Tuning a nanobody against a neuronal cell adhesion molecule

The target is a fibronectin type-III domain from human neuronal cell adhesion molecule. The site centers on an exposed, valine-rich beta strand and takes in neighboring strands and an acidic loop.

Target sequence: PDKNPTAVEGLGSEPDNLVITWKPLNGFESNGPGLQYKVSWRQKDGDDEWTSVVVANVSKYIVSGTPTFVPYLIKVQALNDMGFAPEPAVVMGHSGED

Starting nanobody: QVQLQESGGGLVQAGGSLRLSCAASGQIDSRYAMGWFRQAPGKEREFVALILGSPGDTYYADSVQGRFTISRDNAETTVYLQMNSLKPEDTAVYYCAANRNLASVLPREYNYWGQGTQVTVSS

Residues are numbered sequentially along each chain, without an antibody numbering scheme. At the start, the binder's CDR3 pairs its backbone with target S52 and V54, CDR2 lies alongside, and R31 in CDR1 forms salt bridges with target D47 and E49. All structures and binding outcomes here are computed, not measured. Each trial mutates the best binder so far, the incumbent, and is compared with it.

Trial 1. L52Q/N101G/V105F is computed to be strongly unfavorable. In the incumbent, L52 in CDR2 rests against target W41, while N101 and V105 in CDR3 make backbone hydrogen bonds to target S52 and V54. The variant has no reliable pose, so added polarity, flexibility and bulk all remain possible causes.

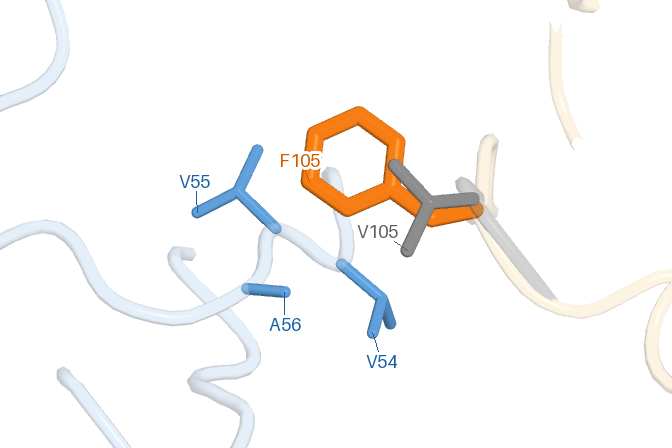
V105F laid onto the incumbent's pose near target V54, V55 and A56, with the old side chain gray, the new one orange and target residues blue. In every panel, a dashed line is a polar contact in that particular model; the text goes by what most predictions agree on, which may be fewer bonds.

Trial 2. A103I/V105M also comes out as strongly unfavorable in the computation. Both positions pair with the target's backbone, A103 at S52 and V54, and V105 at V54. Larger side chains may crowd that pairing, though the modelled complex is too uncertain to tell.

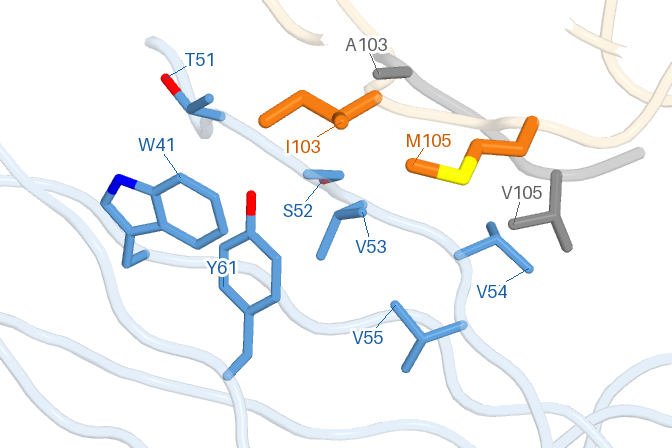
A103I/V105M beside the target strand from T51 to V55.

Trial 3. G56R/Y59M/N101L is computed to be favorable and becomes the incumbent. L101 keeps asparagine's backbone bond to target S52 and adds contact with target E49, plausibly along its nonpolar stem. In CDR2, M59 touches target Y61 as well as the V55 that tyrosine reached, while position 56 still has no steady partner. Other contacts come and go, and no single mutation can take the credit.

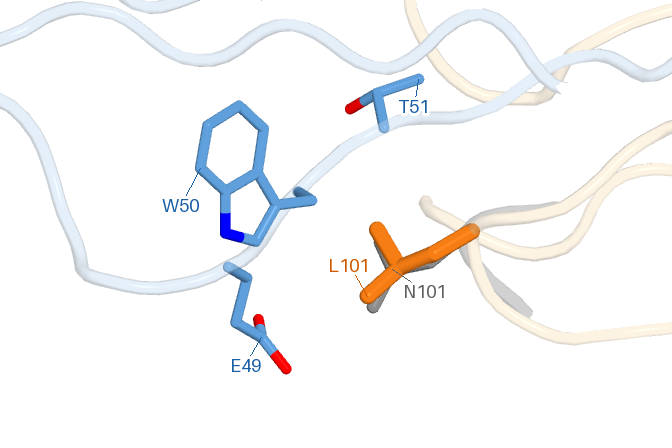
N101L beside target E49, W50 and T51.

Trial 4. The computed effect of L50F/P55D, both in CDR2, is favorable, and the pair is carried forward. L50 has lost touch with target V53 in the incumbent, and the larger phenylalanine reaches it, a natural hydrophobic match. D55 gives up proline's contact with target V63 and gains none, which suggests, without proving, that F50 supplies the benefit.

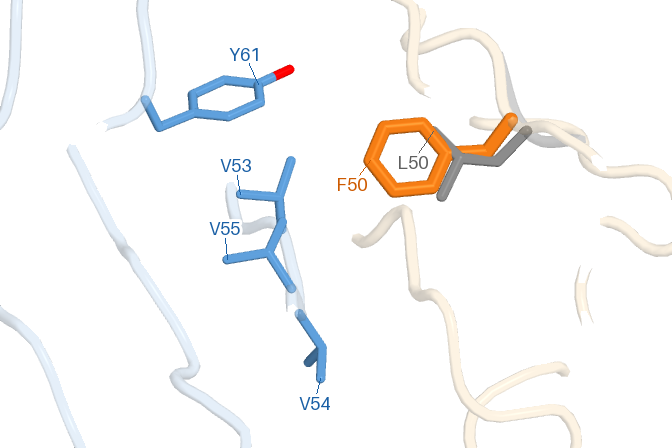
L50F with target V53, V54, V55 and Y61.

Trial 5. L101I/S104L is computed to be very unfavorable. In the incumbent's CDR3, L101 lies against target E49 and S104 against target V54. Branching next to the backbone at 101, or more bulk at 104, could disturb the strand pairing, but no dependable pose emerges.

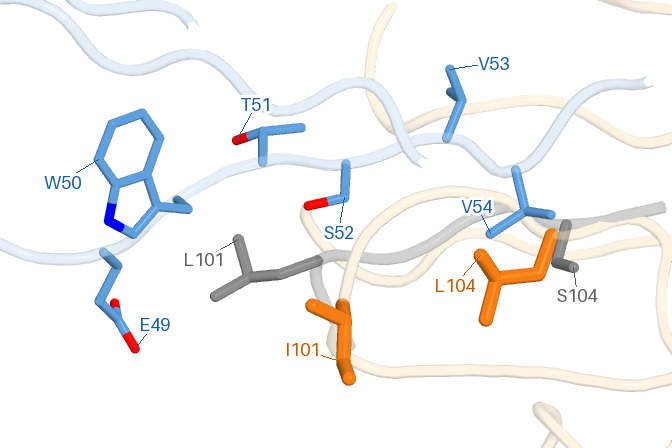
L101I/S104L laid onto the incumbent's pose along target E49 to V54.

Trial 6. For D57F/V105L/E109W, the computed result is strongly unfavorable. Phenylalanine cannot make the side-chain hydrogen bonds that aspartate offers target S64, and leucine enlarges the residue facing target V55. E109, late in CDR3, has no steady contact to lose. The variant's placement is uncertain, leaving the cause open.

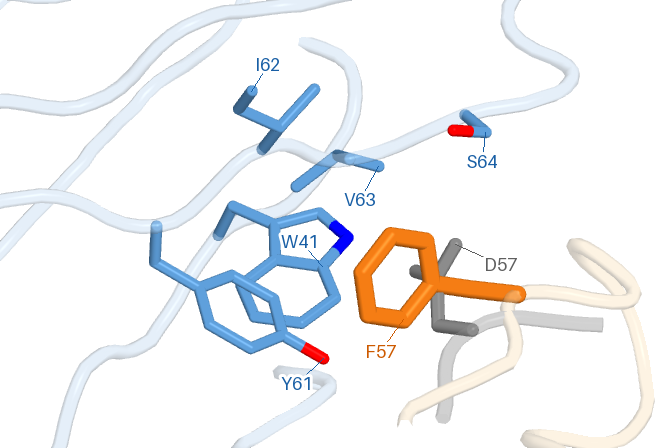
D57F near target W41 and Y61 to S64.

Trial 7. R100S/S104T is computed to be heavily unfavorable. Serine at 100 removes a CDR3 salt bridge to target E49, and threonine adds a methyl group beside target V54. The lost charge is a reasonable suspect, although there is no trustworthy pose to check.

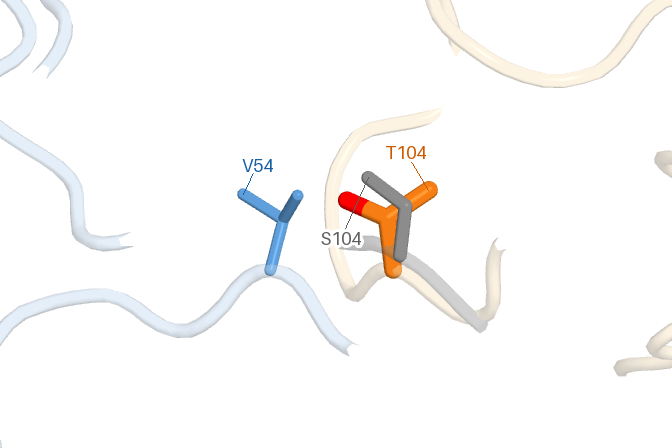
S104T next to target V54.

Trial 8. Though chemically conservative, L101I/L102V is computed to be strongly unfavorable. The two leucines line the target from E49 into the central strand. Both replacements branch closer to the backbone and may fit less well, but the complex is again poorly defined. Both variants containing I101 fare badly, each with a second mutation.

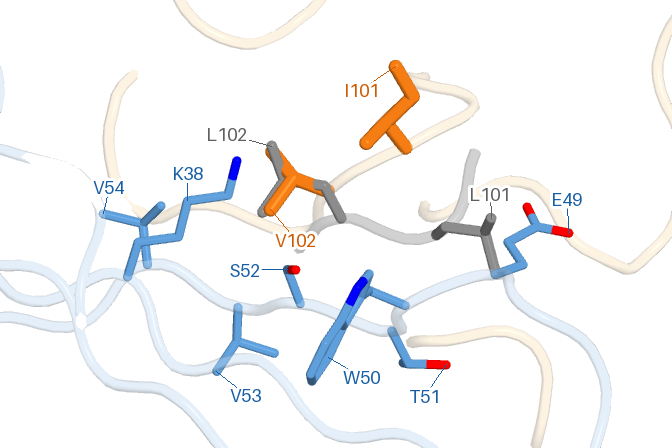
L101I/L102V with target K38 and E49 to V54.

Trial 9. D55P/E109F is computed to be favorable, giving a new incumbent. Where glutamate had no steady partner, F109 settles against target V54, L79 and F84, a hydrophobic patch well suited to an aromatic ring. This is the likelier source of the gain, since the restored P55 makes no steady contact, though it may stiffen CDR2. Binder D57 now hydrogen-bonds to target Y61, and in this design R56 forms a salt bridge with target D16.

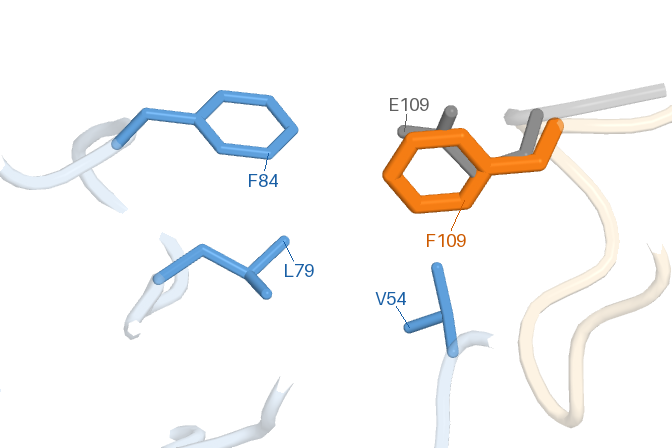
E109F with target V54, L79 and F84.

Trial 10. R31P/L52A proves strongly unfavorable in the computation. Proline forfeits the salt bridges to target D47 and E49, and alanine is too short to reach target W41 and V53 as leucine does. The binder's R56 also loses target D16. Charge pairing and hydrophobic contact go together, so their costs cannot be separated.

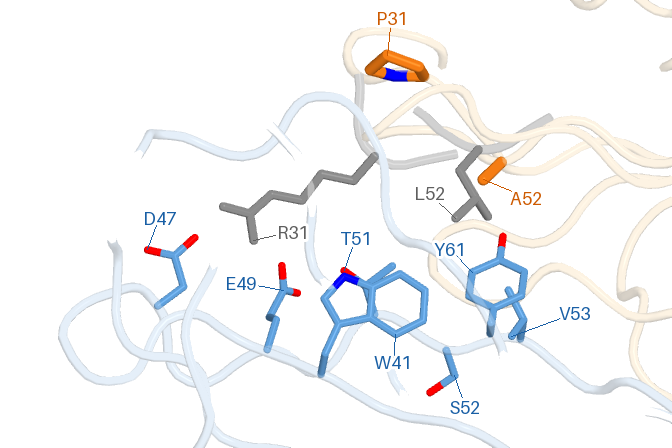
R31P/L52A with target residues including W41, D47, E49 and V53.

Trial 11. L52H/L101Y is computed to be markedly unfavorable. H52 trades leucine's contacts with target W41 and V53 for a hydrogen bond to the backbone of target S52, while Y101 keeps the same partners as L101. The binder's salt bridges from R31 to E49 and from R56 to D16 disappear too. The new polar bond seems poor compensation.

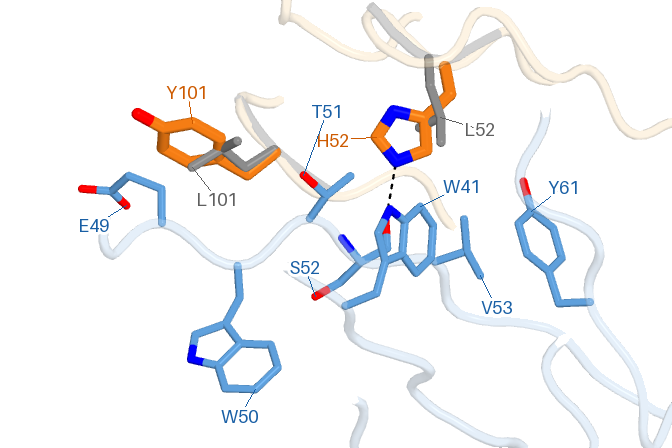
L52H/L101Y with target residues including W41, E49, S52 and V53.

Trial 12. The computation finds L52M/L102S strongly unfavorable. Methionine holds on to target V53 but loses W41. L102 spans target K38, S52 and V54, whereas the small, polar serine touches only S52. Thinner hydrophobic coverage at both positions probably explains the drop.

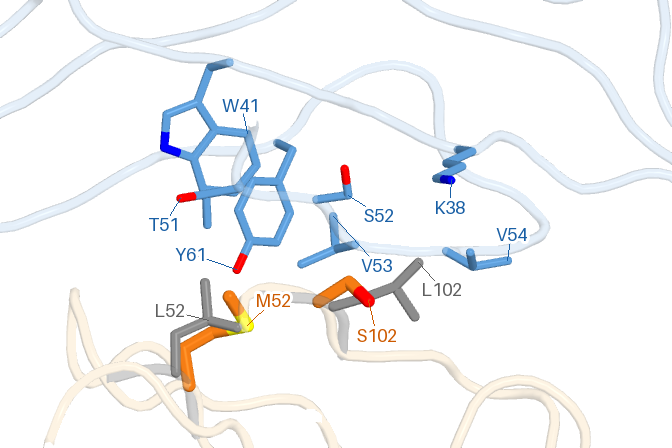
L52M/L102S with target residues including K38, W41 and S52 to V54.

Trial 13. D57H/A103V/S104M is computed to be very unfavorable. It replaces the aspartate bonded to target Y61 and enlarges two small CDR3 residues beside target V54. Crowding is plausible, but the variant cannot be placed with confidence.

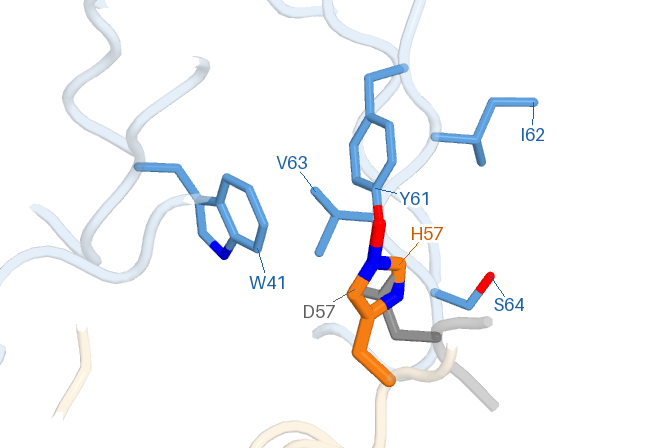
D57H near target W41 and Y61 to S64.

Trial 14. With A103V/L106F, the computed outcome is strongly unfavorable. V103 retains alanine's backbone bonds and adds contact with target V53, while F106 touches target V54 and A56 as well as leucine's partner, Q36. Elsewhere, binder V105 loses target V55 and binder F109 loses target F84. The extra bulk may displace useful packing, but the contacts do not clearly explain so large a drop.

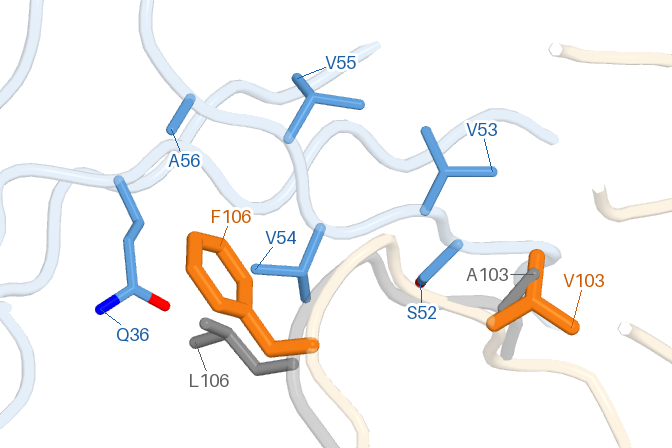
A103V/L106F with target Q36 and S52 to A56.

Trial 15. V105D/F109L is computed to be strongly unfavorable. D105 hydrogen-bonds to target Q36 but abandons valine's backbone bond to target V54 and its contact with V55. L109 reaches only target V54, leaving L79 and F84. A charge and a smaller side chain both appear ill suited to this nonpolar surface.

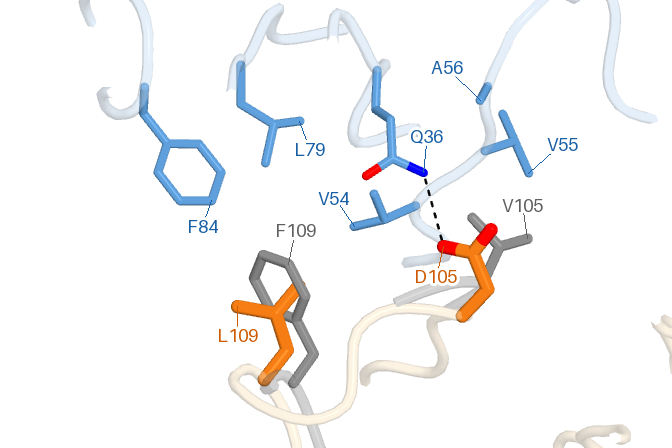
V105D/F109L with target Q36, V54 to A56, L79 and F84.

Trial 16. L52Y/V105F gives a sharply unfavorable computed result. Y52 leaves target W41 and V53 to touch T51 and hydrogen-bond to the S52 backbone. F105 spreads over target V54, V55 and A56 but lacks valine's backbone bond, suggesting that a ring here disrupts the pairing.

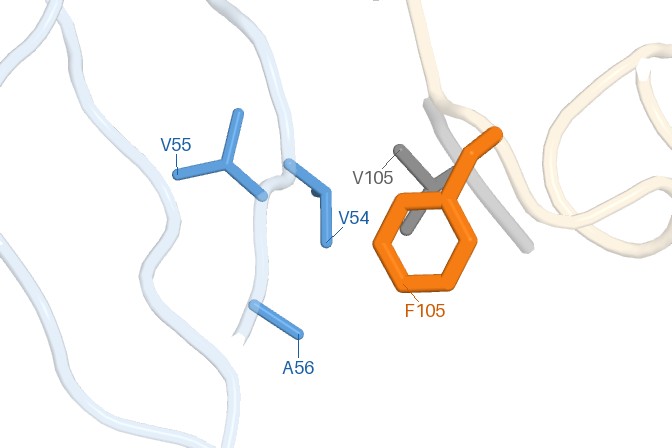
V105F with target V54, V55 and A56.

The best design overall comes from trial 9. It carries L50F/G56R/Y59M/N101L/E109F, has a confidently modelled interface, and is computed to be far more favorable than the start.

Final nanobody: QVQLQESGGGLVQAGGSLRLSCAASGQIDSRYAMGWFRQAPGKEREFVAFILGSPRDTMYADSVQGRFTISRDNAETTVYLQMNSLKPEDTAVYYCAANRLLASVLPRFYNYWGQGTQVTVSS

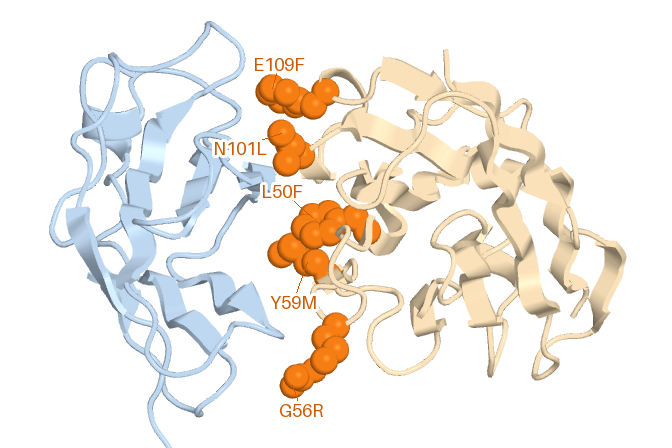
The final complex, with the target pale blue, the binder pale orange and side chains that differ from the start as orange spheres.

For this target, the predictions favor a CDR3 that pairs with the backbone of S52 and V54 through binder positions 101, 103 and 105. The preferred side chains are leucines at 101, 102 and 106, small residues at 103 and 104, and valine at 105. Hydrophobic groups flank that pairing: binder F50 on target V53, L52 on W41 and V53, M59 on V55, and F109 on V54, L79 and F84. Around the rim, binder arginines at 31, 100 and 56 meet the target's acidic D47, E49 and D16, and binder D57 bonds to target Y61.

The predictions argue against adding bulk at 103 to 106, trading the hydrophobic contacts of 52 or 102 for smaller or polar groups, and removing the arginines facing E49. Because every trial combines mutations, these preferences are inferences from patterns across the variants.